Fitting a minibinder to a Uma2 family endonuclease

The surface that this 93-residue minibinder covered on its target, a Uma2 family endonuclease from Chloroflexota, had two main parts. One was a set of strands offering hydrophobic side chains, accessible backbone groups and an aspartate. The other was a tyrosine-rich helical stretch and the loop leading into it.

Target sequence: MARETGMAVKVPVLLRDRITEEEFFHLCGEDTKADLINGVMIVETPASYIHERLFQFLFTLLTIYVRRQGLGQVLGSRTAVRLEEGHIYEPDLLFVHREREDIIGDQQVDGAPDLVVEILSASTYYYDTGAKREGYERNGVRELWLLDPYGIEGTQMLVRDEATGRFRAVPFAGGVYRSTVIPDLWLRADWLWPGEGEAHPDAIEVLRELNVL

Starting binder: MSDNHFELLREMMKGFVDDVLENSDDVNKEIFEIPEDMSNEEFLEKIKEILDEVEEILESEPDNPGSKEMKERAEEFLKMMYEQYPELKKDEE

Co-folded model of the target and the binder:
Amino acid sequence: MARETGMAVKVPVLLRDRITEEEFFHLCGEDTKADLINGVMIVETPASYIHERLFQFLFTLLTIYVRRQGLGQVLGSRTAVRLEEGHIYEPDLLFVHREREDIIGDQQVDGAPDLVVEILSASTYYYDTGAKREGYERNGVRELWLLDPYGIEGTQMLVRDEATGRFRAVPFAGGVYRSTVIPDLWLRADWLWPGEGEAHPDAIEVLRELNVL
Amino acid sequence: MSDNHFELLREMMKGFVDDVLENSDDVNKEIFEIPEDMSNEEFLEKIKEILDEVEEILESEPDNPGSKEMKERAEEFLKMMYEQYPELKKDEE
Repeated sequence: MARETGMAVKVPVLLRDRITEEEFFHLCGEDTKADLINGVMIVETPASYIHERLFQFLFTLLTIYVRRQGLGQVLGSRTAVRLEEGHIYEPDLLFVHREREDIIGDQQVDGAPDLVVEILSASTYYYDTGAKREGYERNGVRELWLLDPYGIEGTQMLVRDEATGRFRAVPFAGGVYRSTVIPDLWLRADWLWPGEGEAHPDAIEVLRELNVL
Repeated sequence: MSDNHFELLREMMKGFVDDVLENSDDVNKEIFEIPEDMSNEEFLEKIKEILDEVEEILESEPDNPGSKEMKERAEEFLKMMYEQYPELKKDEE
């Protein structure tokens, strides 16, 4: 097993079939990140360094921004979101507006967050941009970020059209994206993608630029 | 493999095929056609055919798919599919 090729065997994504919601929570425990899509459990591999750096920047930024203004809750990647029977997702980040915090239970969020952030990896790309995107859309997520950690070209900032119930892509205009669900939040593209070899900016400095420190 | 699993797999394959066709030149489009009325058994054989074709493109045509990002997604997708469904890998090893 671990020595078959002279290197440890990596299992980048595992699919498990006919998994109930109860079994899903039992199998995940405290250490496994996974999604349940209509009874199929998709177990994720550990995140890459570039994925984690983008996550760290965004989680720090959004948590402080939201908390200092009393806007609601930002939760990280181990929060299960139950959208409908047989559909339980663990997004990288989520935001729930203060007036909707009653959906946040002790063990899961029961319903659609206002914002979901998925940081894409090649191994789960077609699940994230396919069935999961449709699941978020069908269940009323208002804003979904499908972030390619390598660049804006693979990224979609999706906003729910209230009239149709469908997501539409909103481009960065002049290098800036403005959230529709987190009041007054805007992001520069060069904060998310600072360039080859560059670190993400200091979240404290970004918060000052956003006028919340 | 449950019917729900096949449904998820069909949706994933549709996304993958669309991505390949949008980003690749001079591919044999007939190989990439997935009729909606295929049985699940026929679908698995079709997947094997598609994955073999993409693998050959990646090995023999370094500028196809033309974008680096798409090429990386395709390589990771092939890796994931062969690890999850080893029976889809051709028997030349």

In the starting model, the binder's N-terminal loop and the beginning of helix 1 met target Asp17, Asn38 and Val40, while later turns reached Tyr126 and Tyr127. Binder helix 3 ran from target Tyr125 and Ala122 across to Val13 and Leu15. Every structure and outcome here came from computation, not experiment.

1. Arg73Thr, in binder helix 3, was strongly disfavored by the calculation relative to the starting design. Arginine had rested against target Tyr125, and with threonine the binder could not be placed reliably. A short, branched side chain may have been a poor substitute for one able to lay its length and positive charge along an aromatic ring.

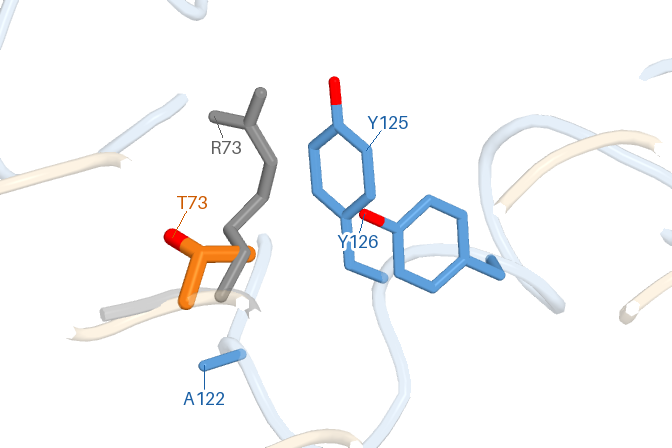
Arg73Thr overlaid on the earlier pose, with the old side chain gray, the new one orange, and target Ala122, Tyr125 and Tyr126 blue. Only one of the repeated predictions is pictured each time, with dashes for its possible hydrogen bonds; the description keeps to bonds found in a majority of the models.

2. The calculation strongly favored Phe16Met, in helix 1, and this variant became the running best. Methionine kept the phenylalanine's contact with target Tyr126. Elsewhere, binder Leu8 reached target Ile42 and binder Arg73 reached target Ala122, although binder Glu69 came near the like-charged target Asp148. Trading a rigid ring for a flexible hydrophobic chain may have let both helices settle better.

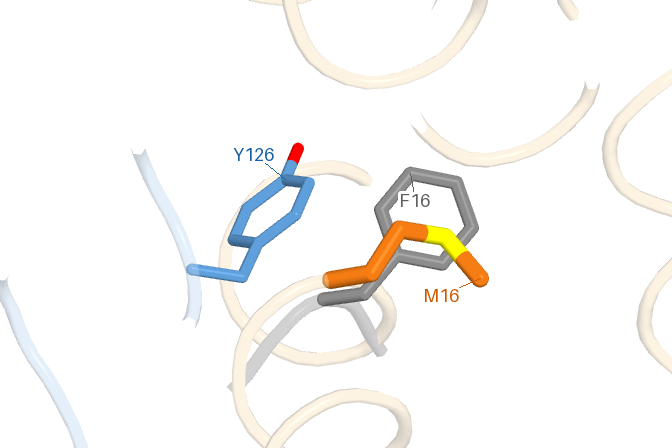
Phe16Met shown with target Tyr126.

3. Ser2Pro, in the N-terminal loop, was heavily disfavored. Serine had hydrogen-bonded to target Asp17 through both backbone and side chain while leaning on Arg18. Proline has neither a backbone NH nor a hydroxyl to donate, which probably explains why no convincing complex emerged.

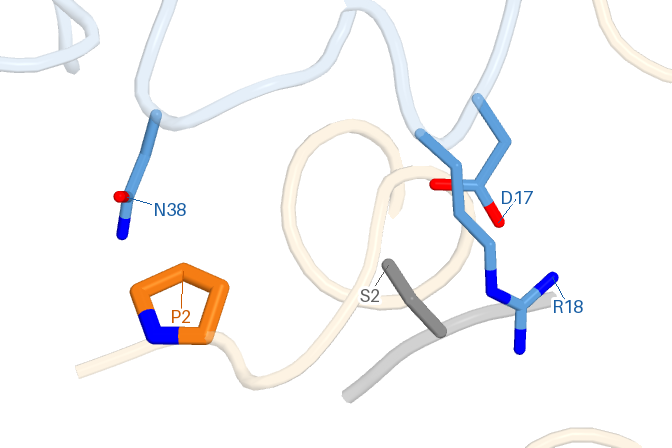
Ser2Pro shown with target Asp17, Arg18 and Asn38.

4. In helix 3, Ala74Met was disfavored by a wide margin. Alanine had only grazed target Tyr126, and the larger residue left the binding mode uncertain. Light contact need not mean spare room, and methionine may have crowded either the tyrosine or the binder's own helices.

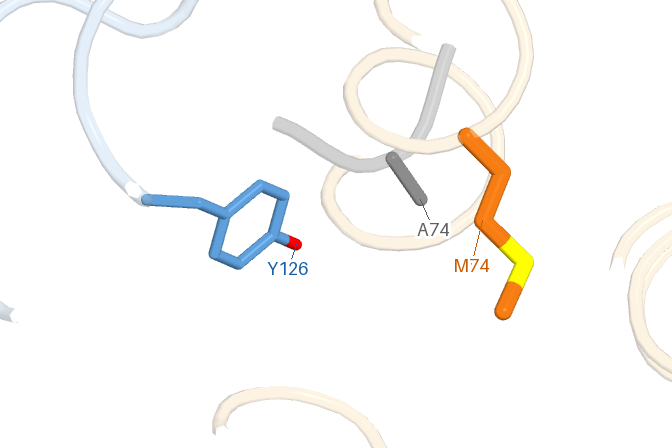
Ala74Met shown with target Tyr126.

5. The calculation strongly disfavored Tyr85Ser, in the loop after helix 3. Tyrosine had merely brushed target Leu15, yet the serine variant had no dependable placement. So slight a contact does not account for so large a loss, though the ring might have supported the binder's own structure.

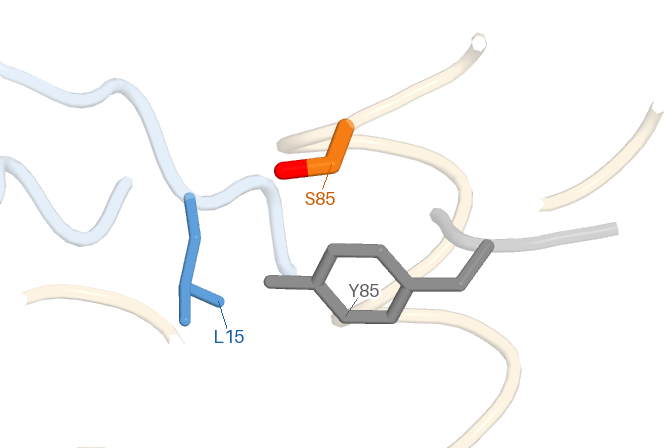
Tyr85Ser shown with target Leu15.

6. Leu8His, in helix 1, was sharply disfavored. Leucine had nestled against target Val40 and Ile42, and with histidine the model found no reliable arrangement. These aliphatic side chains offer no hydrogen-bond partners, so burying a polar ring against them was probably costly.

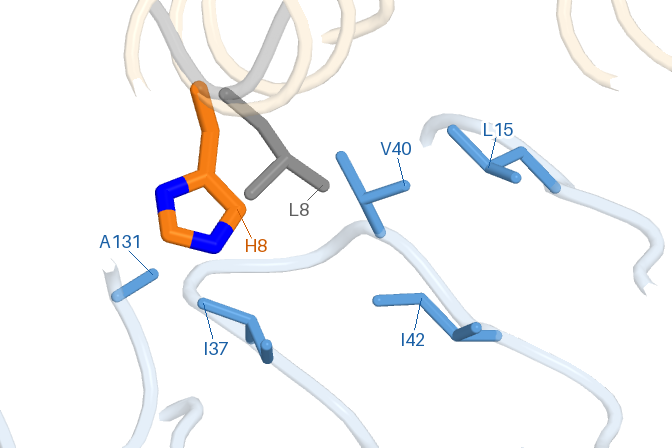
Leu8His shown with target Leu15, Ile37, Val40, Ile42 and Ala131.

7. Arg73Tyr was strongly disfavored by the calculation. In the running best, this helix 3 arginine spanned target Ala122, Tyr125 and Tyr126, whereas the variant gave no trustworthy complex. Aromatic rings can stack on one another, but a rigid tyrosine may have been unable to follow the arginine's path.

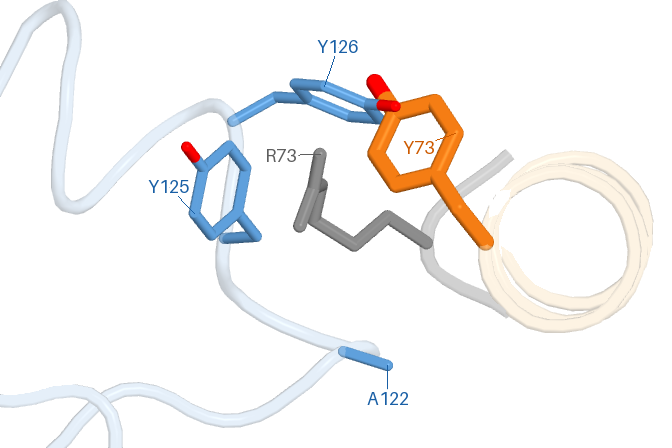
Arg73Tyr shown with target Ala122, Tyr125 and Tyr126.

8. The calculation heavily disfavored Met12Glu, in helix 1. Methionine had lain against target Tyr126 and Tyr127, and glutamate left the binder's position unresolved. The likely cost was stripping water from a carboxylate and pressing it against rings better suited to a nonpolar neighbor.

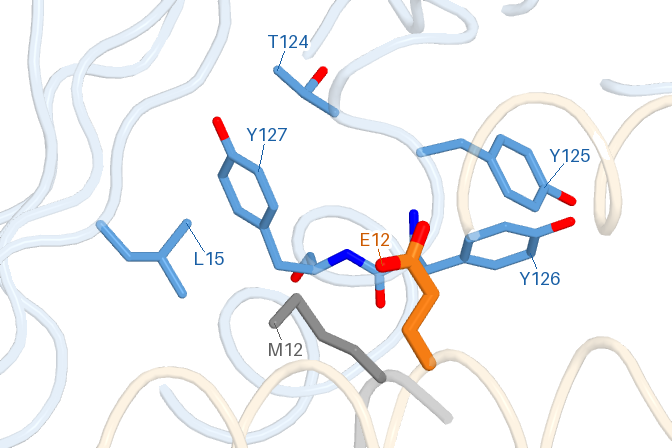
Met12Glu shown with target Leu15 and Thr124 through Tyr127.

9. Arg73Val was disfavored by a large margin. Valine still touched target Ala122, Tyr125 and Tyr126, but the binder shifted. Its Met80 moved from target Val13 to Val11, its His5 lost target Leu15, and its Glu76 lost target Ser123. Keeping the local contacts with a shorter side chain apparently compromised the fit elsewhere.

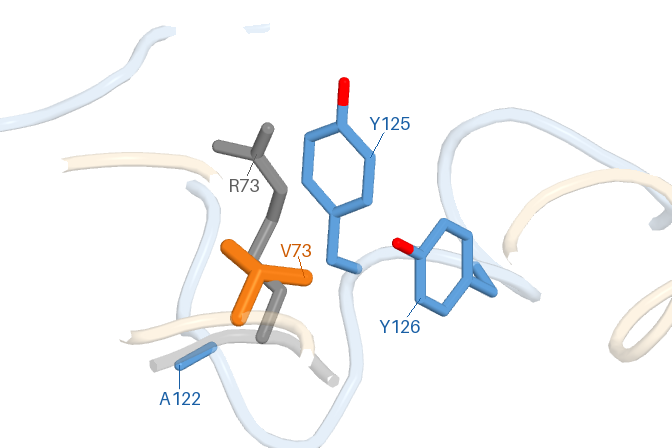
Arg73Val shown with target Ala122, Tyr125 and Tyr126.

10. Gly15Trp, in helix 1, was strongly disfavored. Where glycine had hardly reached target Tyr126, tryptophan pressed against both that residue and Gly130. However, binder Met12 lost its own contact with Tyr126, suggesting that the bulky ring disturbed packing more valuable than what it added.

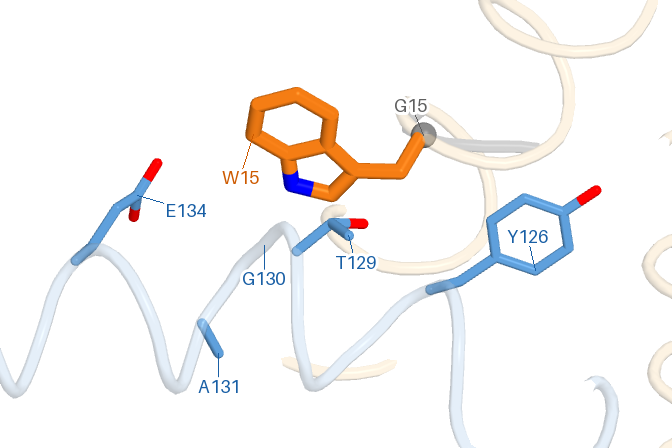
Gly15Trp shown with target Tyr126, Thr129, Gly130, Ala131 and Glu134.

11. Near the end of helix 3, Glu83Trp was sharply disfavored by the calculation. Glutamate had sat against target Pro12, and the variant could not be positioned with confidence. Tryptophan often pairs well with proline, so that contact offers little explanation, unless the ring was simply too large here.

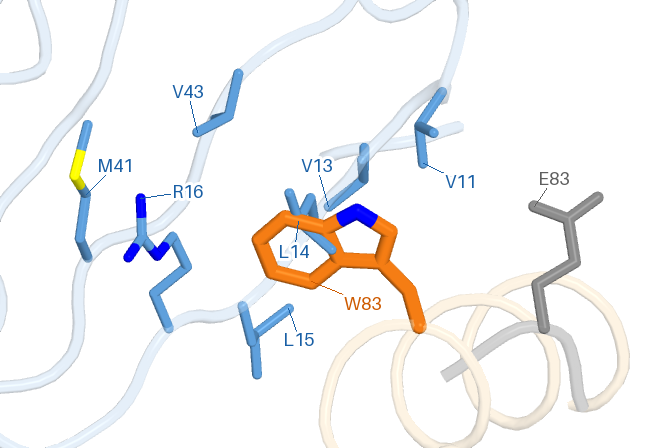
Glu83Trp shown with target residues including Val11, Val13, Leu14 and Leu15.

12. Gln84Asn, at the end of helix 3, was favored and joined Phe16Met in the running best. Asparagine preserved the packing against target Leu14 and Leu15 and the hydrogen bond to the Leu15 backbone, and it also bonded to the backbone of Val13. The shorter amide seemed better aligned with this stretch of main chain, even though binder Met12 lost contact with target Tyr126.

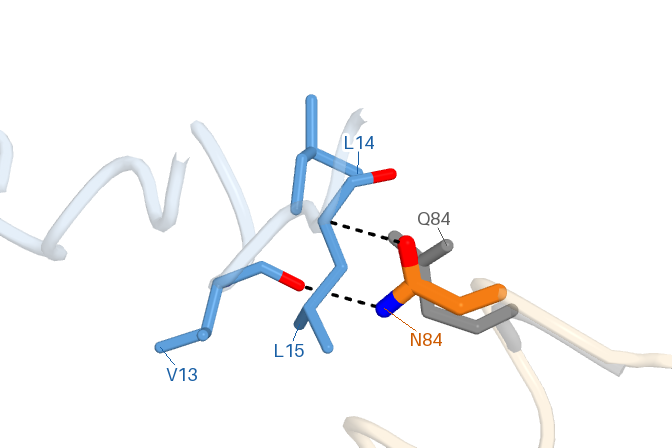
Gln84Asn shown with target Val13, Leu14 and Leu15.

13. Ser2Thr was neither favored nor disfavored to any clear degree, so serine stayed. Threonine retained the backbone and side-chain hydrogen bonds to target Asp17 and the contact with Arg18, while adding packing against Asp17. Together with the proline result, this suggested that the hydrogen-bond donors mattered and an extra methyl group did little.

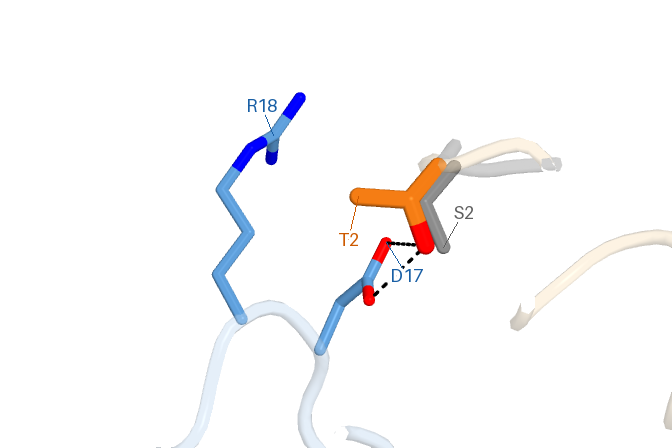
Ser2Thr shown with target Asp17 and Arg18.

14. The calculation strongly disfavored Glu76Phe, in helix 3. Glutamate had lain along the target loop at Ala122 and Ser123, and phenylalanine yielded no credible binding mode. This small, partly polar patch may have offered no pocket for a large hydrophobic ring.

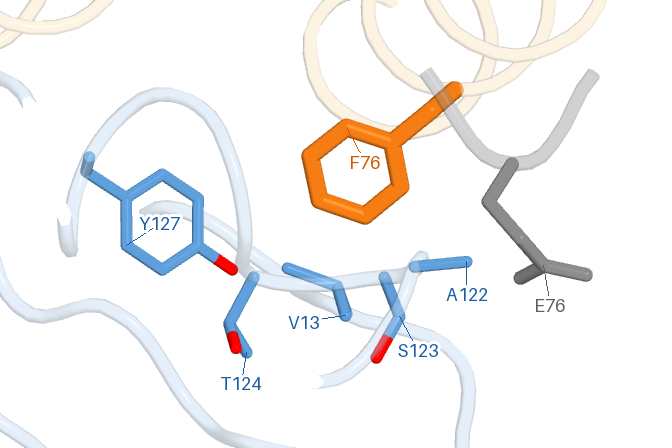
Glu76Phe shown with target Val13, Ala122, Ser123, Thr124 and Tyr127.

15. His5Ala, early in helix 1, was favored by the calculation and carried forward alongside Phe16Met + Gln84Asn. Histidine had contacted target Leu15, Asp17 and Val40 and hydrogen-bonded to Asp17, whereas alanine only skimmed Asp17 and Val40. In exchange, binder Met12 regained target Tyr126 and binder Tyr85 settled onto target Leu15. Removing bulk may have improved the surrounding fit enough to outweigh the lost bond.

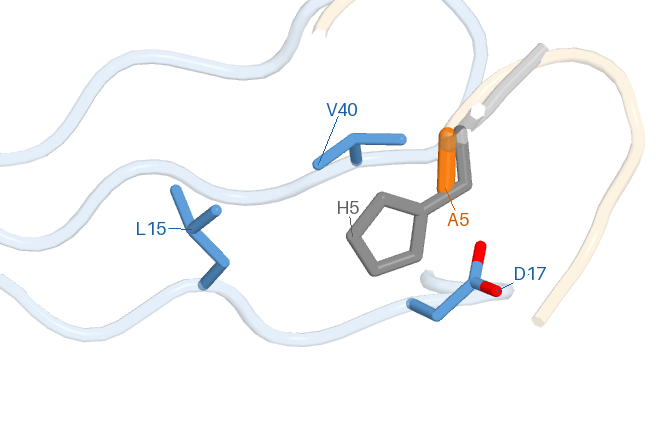
His5Ala shown with target Leu15, Asp17 and Val40.

16. Arg73Met was heavily disfavored. Unlike arginine on target Ala122, Tyr125 and Tyr126, methionine found no consistent partner, and the binder moved. Its Leu8 gained target Ile37 and Tyr127, but helix 3 lost target Pro12 and Val13. A long, flexible chain appeared insufficient without arginine's flat, charged guanidinium group.

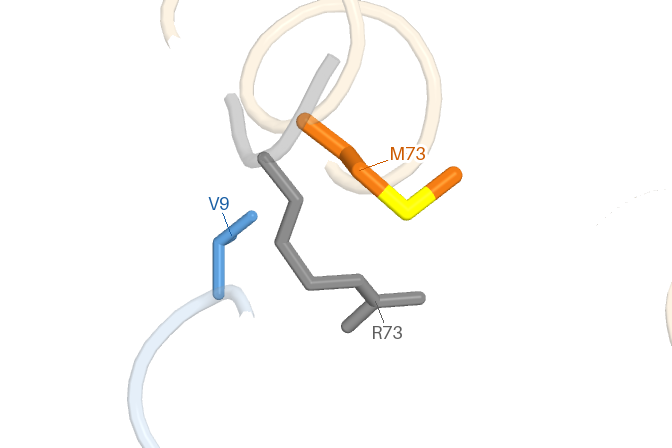
Arg73Met shown with target Val9, the old binder overlaid on the new pose.

17. Met16Lys was disfavored by a wide margin. The helix 1 methionine had rested on target Tyr126, and lysine left the complex poorly defined. Both phenylalanine and methionine had made this contact, so the likeliest problem was a charge at a site suited to nonpolar packing.

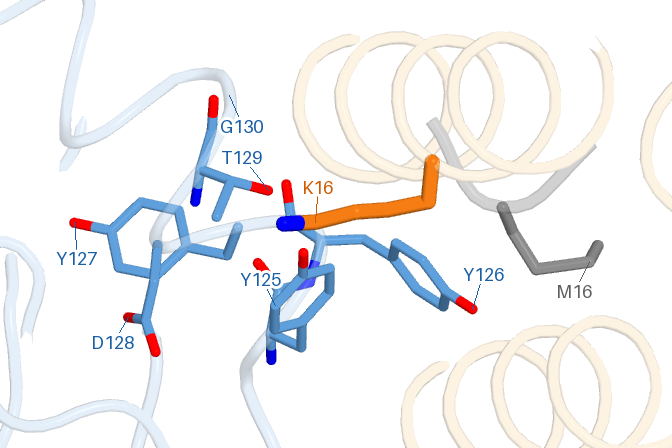
Met16Lys shown with target Tyr125 through Gly130.

18. Arg73Val, now made in the updated running best, was again strongly disfavored by the calculation. This time valine kept none of arginine's contacts steadily, and the binder shifted, pulling its Glu76 off target Ala122 and Ser123. Helix 1 gained contacts with target Leu15 and Asp17, and binder Glu69 moved away from target Asp148, but these changes evidently could not make up for the looser helix 3.

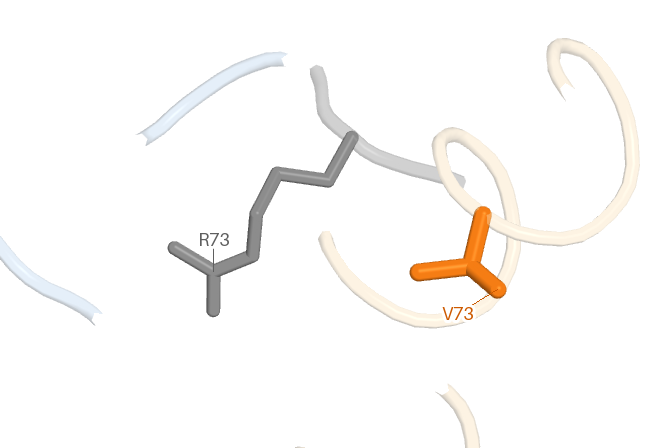
Arg73Val with the old binder overlaid on the new pose and no target residue drawn.

The best design overall was His5Ala + Phe16Met + Gln84Asn. It was strongly favored over the starting binder, and its interface was predicted with confidence.

Final binder: MSDNAFELLREMMKGMVDDVLENSDDVNKEIFEIPEDMSNEEFLEKIKEILDEVEEILESEPDNPGSKEMKERAEEFLKMMYENYPELKKDEE

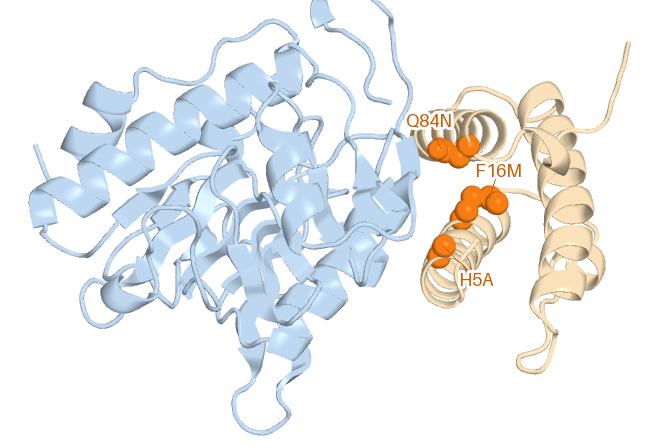
The whole final complex, with the target pale blue, the binder pale orange, and the side chains from His5Ala, Phe16Met and Gln84Asn as orange spheres.

On the tyrosine-rich side of this target, the predictions favored surrounding Tyr126 with flexible, nonpolar methionines at binder positions 12 and 16, and keeping arginine at 73 to span target Ala122, Tyr125 and Tyr126. Threonine, tyrosine, valine and methionine all fell far short of that arginine. Binder Phe77 and the hydrogen-bonding Asp19 also met Tyr126, although neither was varied.

Along the target's strands, the predictions favored a small hydroxyl residue at binder position 2 for target Asp17, hydrophobic leucine at 8 for target Val40 and Ile42, and asparagine's short amide at 84 for the backbone of target Val13 and Leu15. They also preferred a small alanine at binder position 5 and tyrosine at 85.

The replacements to avoid, by the same predictions, were proline at binder position 2, a polar ring at 8, charge at 12 or 16, and bulky hydrophobic side chains at 15, 74, 76 or 83. Every gain in predicted binding came from a somewhat smaller side chain, which suggests that this surface rewarded a close fit more than added bulk.